User: The target is the UPF0122 protein GX666_00490, from Bacillota.

Target sequence: MIKDIVRLNSLYDYYGKLLTENQSRSFYYYYRLDYTLSEIAEEIGISKQGVSENLKRAVKELERFEENLLLKNKSNRIKELIGIIKDDLYEACSDNKDIIILLDEIVEELDA

Starting nanobody, numbered sequentially along the chain: EVQLVESGGGLVQAGGSLRLSCVASGITIKYNLTAWYRQPPGNERDWVATIYLRNTVYADSVKGRFTVSRDNAKNTLYLQMNSLEPEDTATYYCWDKKYDIWGQGTLVTVSS

Predicted structure:
Amino acid sequence: MIKDIVRLNSLYDYYGKLLTENQSRSFYYYYRLDYTLSEIAEEIGISKQGVSENLKRAVKELERFEENLLLKNKSNRIKELIGIIKDDLYEACSDNKDIIILLDEIVEELDA
Amino acid sequence: EVQLVESGGGLVQAGGSLRLSCVASGITIKYNLTAWYRQPPGNERDWVATIYLRNTVYADSVKGRFTVSRDNAKNTLYLQMNSLEPEDTATYYCWDKKYDIWGQGTLVTVSS
């Protein structure tokens, strides 16, 4: 439930631009702004049934994009490895600020 | 300085083929999620195809007819369009997700 909302919003951050306008707006209003189906229908000028289908399609498309592109999976794996490297540097009592700065730059590039 | 430039559009008969190019300047697109969109006359811009590293995904309307690819040495994104239909008539744009930049577009007209 809450984990699904967080996961779906993460996928939207990566792939929302690939959705149709109606799918993207329906998703955003519902999952980000907590609008009801009726409120979304009024806002975008379609039926409640149309909003429900847009939401189902949007979720299906976001999952299909990640299944095929793997952008989220790769970003998360790289961040995980960076975390391991930082922990190993700390345990070795390393004071190498240059390496830490580089690792932080990599994370910033992934989140850009 | 940072720029995407599309080319290869033109007039083609239904059933024909075209290859579009998108040359990137000021950025390297090899590691970025990049995509093709199209805007039919009088309509909204619709997503067509995406490439990220070795992975691709296509809109249902073009699957099996269009192929997105990238030449890393030329820093160029391609869209091979086969079995063109009049409904494919649009201005085609390339997009880079990291920099959120668009090209100027190249017009494709498919005549019956």

Expert: Every structure and effect on binding here is a computational prediction, plausible perhaps, but not measured.

User: What does the nanobody mutation Y52H do?

Expert: It is predicted to weaken binding greatly. Tyr52, in CDR2, rests against the target's Leu69 and Leu71, whereas with histidine no reliable complex emerges. A smaller, more polar ring probably covers these leucines poorly.

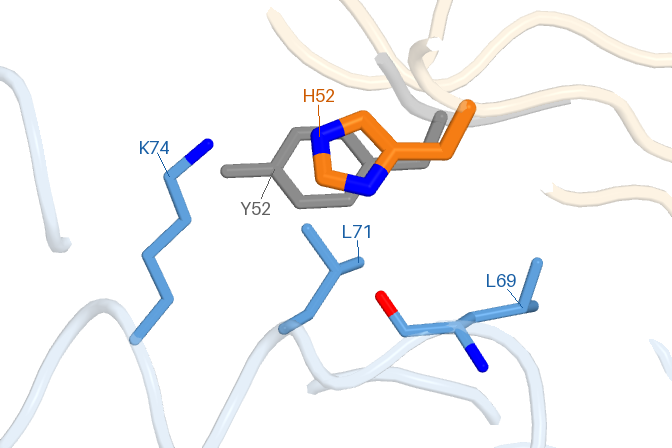
Y52H beside the target's Leu69, Leu71 and Lys74, with the old side chain gray, the new one orange and target residues blue. In every panel, a dashed line is a polar contact in that particular model; the description keeps to bonds found in a majority of the models.

User: What about N55V, also in CDR2?

Expert: This is a much poorer predicted binder. Asn55 touches the target's Leu69 and hydrogen-bonds to its backbone. Valine's side chain cannot make that bond, which may be why the binding mode becomes uncertain.

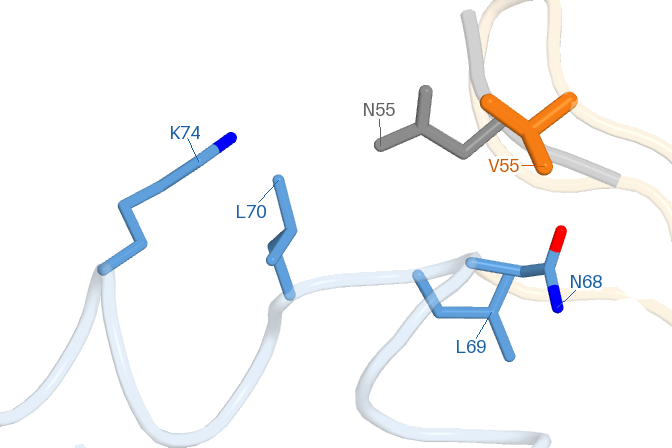
N55V with target residues Asn68, Leu69, Leu70 and Lys74.

User: And a larger residue there, N55Y?

Expert: It is far inferior by the score, again without a dependable placement. Tyrosine can donate a hydrogen bond, but its hydroxyl likely extends too far to replace asparagine's amide at the target's Leu69.

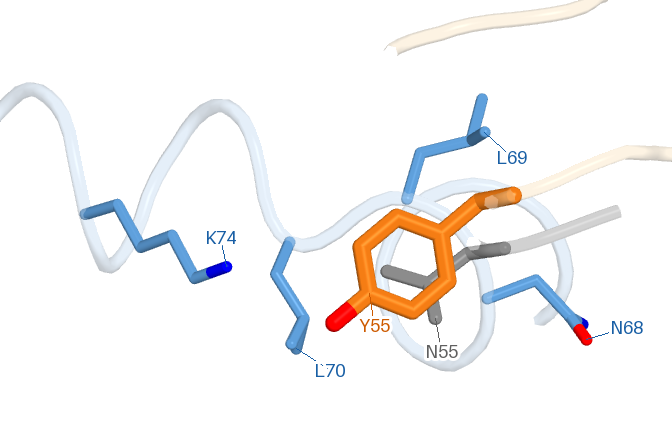
N55Y with the target's Asn68, Leu69, Leu70 and Lys74.

User: How does L33D fare in CDR1?

Expert: It is expected to reduce affinity sharply. Leu33 lies against the target's Tyr15, and with aspartate the model finds no convincing fit. Burying a charge against an aromatic ring is probably costly.

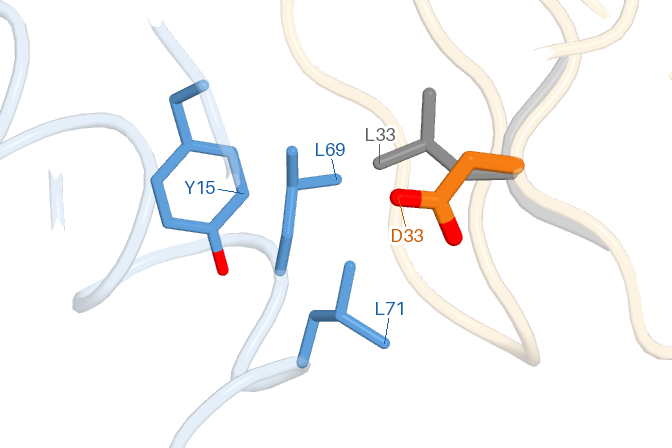
L33D laid onto the earlier design's pose, near the target's Tyr15, Leu69 and Leu71.

User: What happens with Y52L?

Expert: The result is a poorer predicted binder. Leucine keeps tyrosine's contacts with the target's Leu69 and Leu71, but elsewhere the nanobody's Lys98 loses its salt bridge to target Glu109. Hydrophobicity alone seems insufficient, and the broad ring may help seat the whole nanobody.

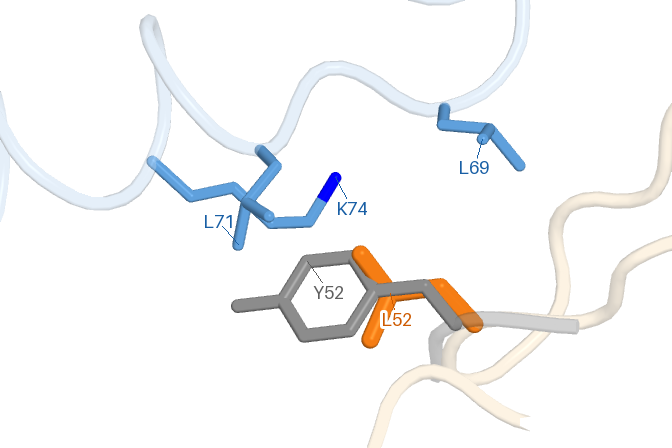
Y52L alongside target residues Leu69, Leu71 and Lys74.

User: What does K98F do in CDR3?

Expert: Predicted binding weakens greatly. Phenylalanine cannot reproduce the salt bridge from Lys98 to the target's Glu109, and the complex is no longer modelled with confidence. That acidic site appears to favor a positive partner.

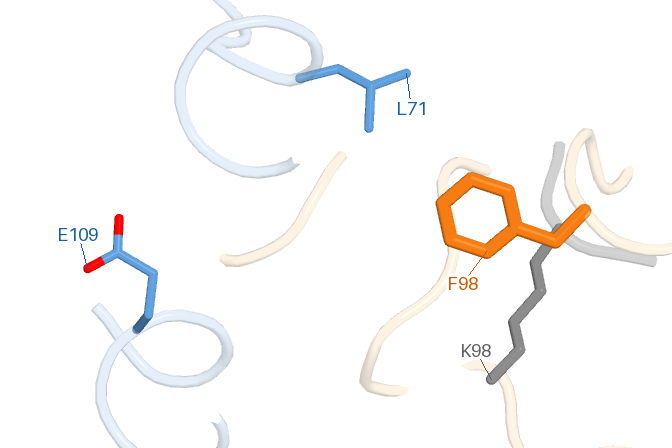
K98F near the target's Leu71 and Glu109.

User: And next door, K97R?

Expert: It is expected to enhance affinity, so it becomes the reference. Arginine keeps lysine's packing against the target's Tyr14 and Leu71 and adds hydrogen bonds to the backbone of Asp13 and Tyr14. Its guanidinium group offers several donors at the same charge, which plausibly anchors CDR3 more firmly.

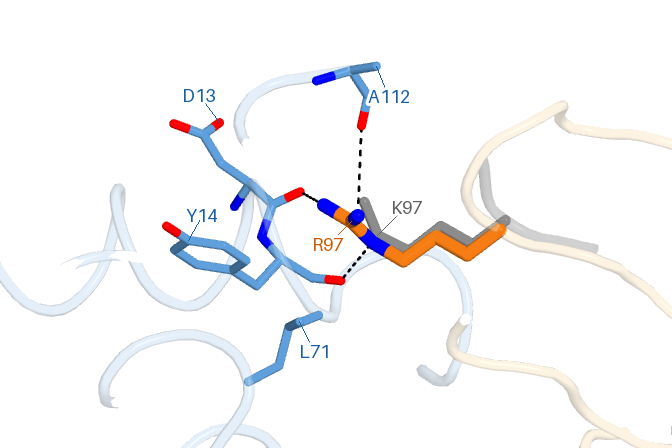
K97R among target residues Asp13, Tyr14, Leu71 and Ala112.

User: On that reference, what does N55G do?

Expert: It is much inferior by the score, with no trustworthy binding mode. Glycine gives up asparagine's packing and hydrogen bond at the target's Leu69. Since valine and tyrosine also fare badly, the short amide itself seems to matter.

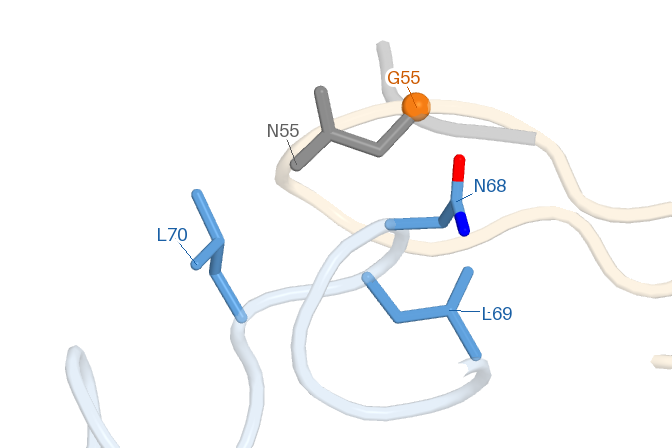
N55G laid onto the earlier design's pose, with the target's Asn68, Leu69 and Leu70.

User: What about reversing a charge in CDR2 with R54D?

Expert: That is superior by the score and joins K97R in the reference. Neither arginine nor aspartate touches the target consistently, and the neighboring Leu53 loses its contact with target Lys74. The contacts do not explain the gain.

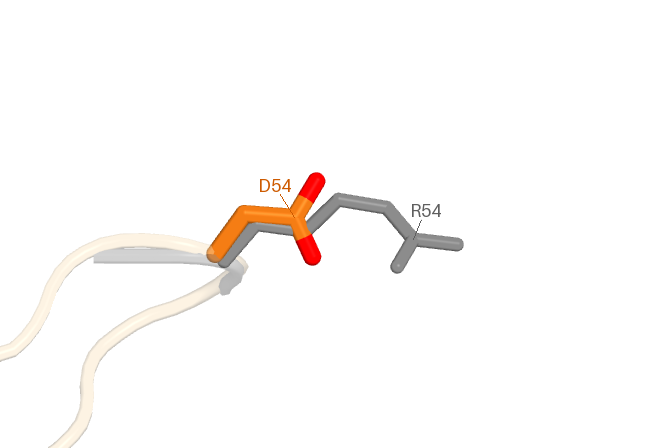
R54D, with no target residue close enough to be drawn.

User: How does V57W turn out?

Expert: It is predicted to weaken binding severely. Val57, in CDR2, nestles against the target's Phe65, Asn68 and Leu69. Tryptophan leaves the arrangement uncertain, presumably because it is too bulky for that space.

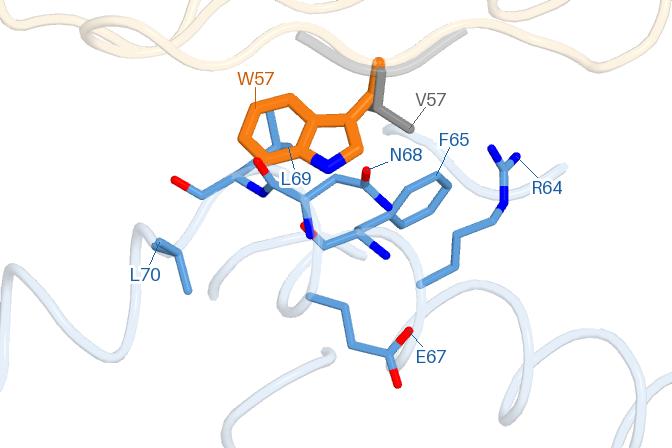
V57W laid onto the earlier design's pose, with target residues Arg64, Phe65, Glu67, Asn68, Leu69 and Leu70.

User: What does Y52H do with K97R/R54D in place?

Expert: It is a far poorer predicted binder than the reference, where Tyr52 touches the target's Leu69, Leu71 and Lys74. This time histidine is placed, contacting both leucines and hydrogen-bonding to the Leu69 backbone. However, the nanobody's Asn55 loses its own bond to that backbone, and Leu53 takes over the Lys74 contact. The new bond apparently cannot make up for losing tyrosine's larger surface and the Asn55 bond.

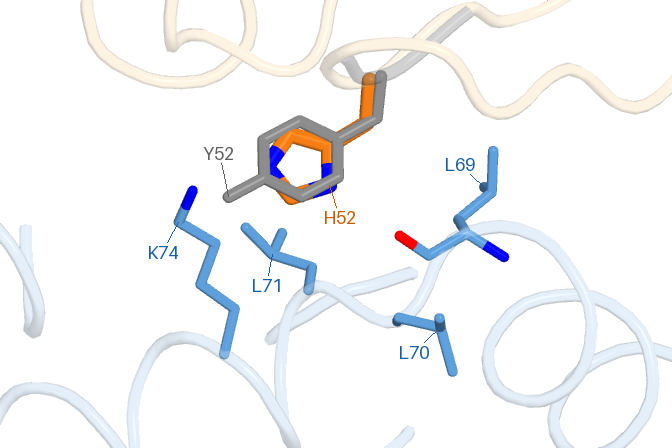
Y52H with the target's Leu69, Leu70, Leu71 and Lys74.

User: What about L33P?

Expert: A large drop in affinity is expected. In the reference, Leu33 reaches the target's Leu71 as well as Tyr15, while the proline variant has no reliable docking position. Proline is nonpolar, but it has less reach and may distort the backbone.

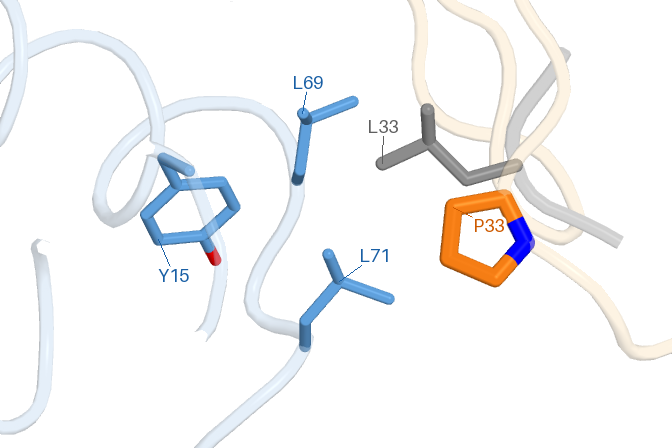
L33P near target residues Tyr15, Leu69 and Leu71.

User: And R97G?

Expert: By the score, it is far inferior. Glycine makes no lasting target contact, giving up arginine's hydrogen bonds to the Asp13 and Tyr14 backbone and its packing on Tyr14 and Leu71. The nanobody's Leu53 regains target Lys74, evidently too little to compensate.

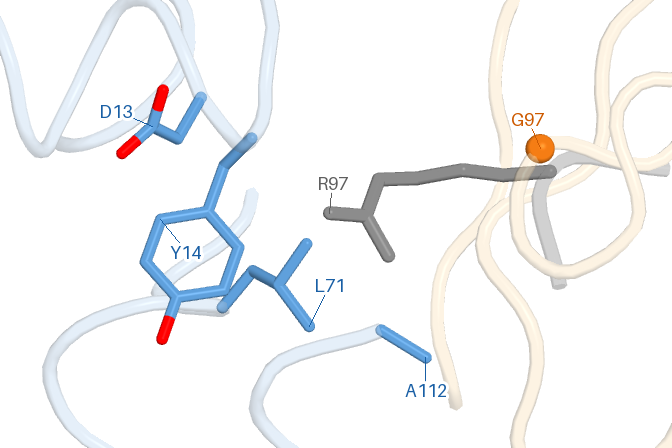
R97G with the target's Asp13, Tyr14, Leu71 and Ala112.

User: What does T50I do in CDR2?

Expert: It is predicted to strengthen binding and is carried into the reference. Threonine touches only the target's Leu69, whereas isoleucine also reaches Leu18 and Phe65. Replacing a hydroxyl with more hydrocarbon likely fills this oily patch better.

Elsewhere, the nanobody's Tyr52 gains contact with target Leu70, Trp95 meets Leu18, and Asp60 forms a salt bridge with Arg64. In exchange, its Tyr37 loses a hydrogen bond to the target's Lys17 backbone, and Val57 leaves Phe65.

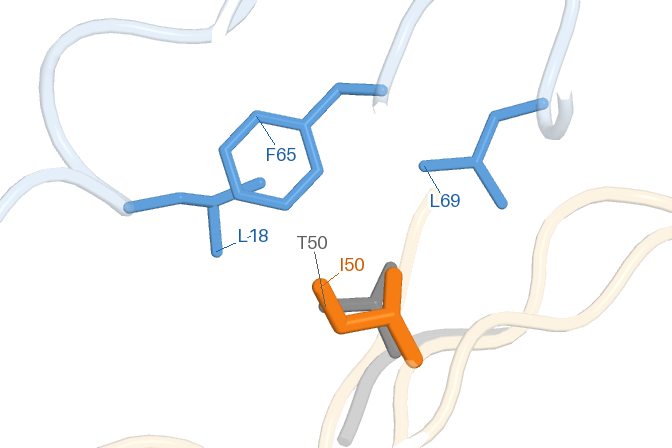
T50I beside target residues Leu18, Phe65 and Leu69.

User: How does W95M compare?

Expert: Predicted binding is essentially unchanged, so the reference keeps Trp95. This CDR3 tryptophan lies against the target's Lys17 and Leu18, while methionine only grazes Leu18.

The nanobody's Leu33 trades target Leu71 for Leu18, its Tyr37 hydrogen-bonds to the Leu18 backbone, and its Glu44 bonds to Thr20. Meanwhile, its Ile50 and Tyr52 lose Leu18 and Leu70, respectively. These gains and losses may roughly cancel.

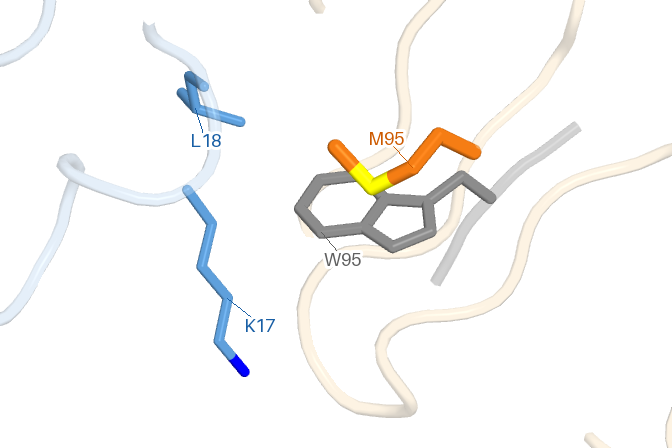
W95M next to the target's Lys17 and Leu18.

User: And L33N?

Expert: It is expected to reduce affinity greatly. Leucine's packing against the target's Tyr15 and Leu71 gives way to an uncertain complex. Asparagine is neutral, so charge is not the only concern: together with aspartate and proline, it suggests a need for both nonpolar character and leucine's shape.

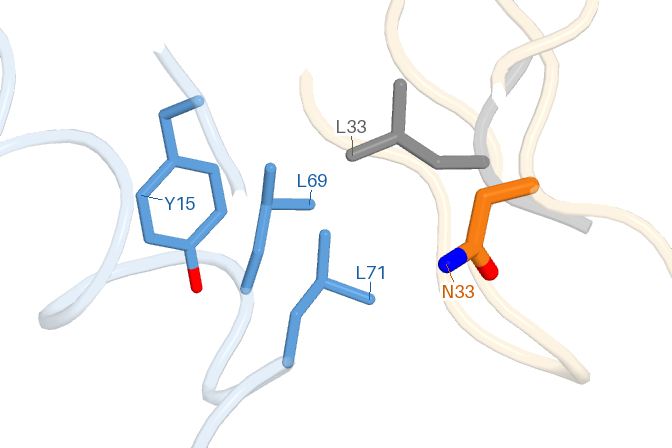
L33N with target residues Tyr15, Leu69 and Leu71.

User: Which design is best overall, and what does this target want?

Expert: The best carries T50I/R54D/K97R. It is a far better predicted binder than the start, with a confidently modelled interface.

Final sequence: EVQLVESGGGLVQAGGSLRLSCVASGITIKYNLTAWYRQPPGNERDWVAIIYLDNTVYADSVKGRFTVSRDNAKNTLYLQMNSLEPEDTATYYCWDRKYDIWGQGTLVTVSS

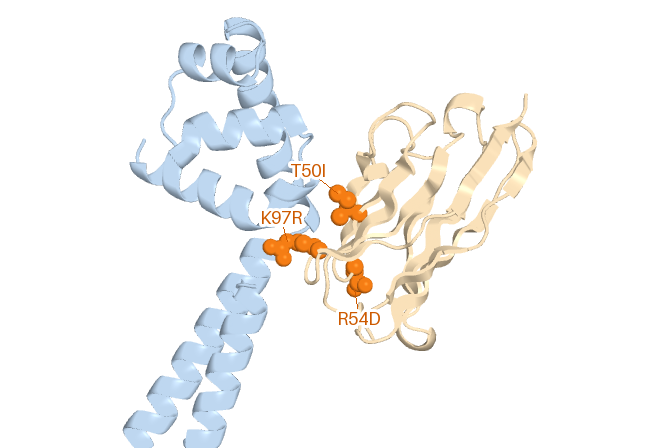
The whole final complex, with the target pale blue, the nanobody pale orange and side chains that differ from the start as orange spheres.

The predictions favor nonpolar coverage of the target's Tyr15, Leu18, Phe65, Leu69 and Leu71. On the nanobody, that means leucine at 33, isoleucine at 50, tyrosine's broad ring at 52 and a compact valine at 57. Framework Trp47 also contacts this patch, though it is never varied.

Around that core, they favor well-placed polar groups: Asn55 for the target's Leu69 backbone, Arg97 for its Asp13 and Tyr14 backbone, and Lys98 for its Glu109. The nanobody's Tyr58, Asp60 and Asp100 add untested polar links to target Arg64 and Lys17. Aspartate is preferred to arginine at 54 for unclear reasons, and position 95 accepts tryptophan or methionine.

The changes they disfavor are polar residues or proline at 33, smaller side chains at 52, great bulk at 57, and loss of the hydrogen-bonding or charged groups at 55, 97 and 98.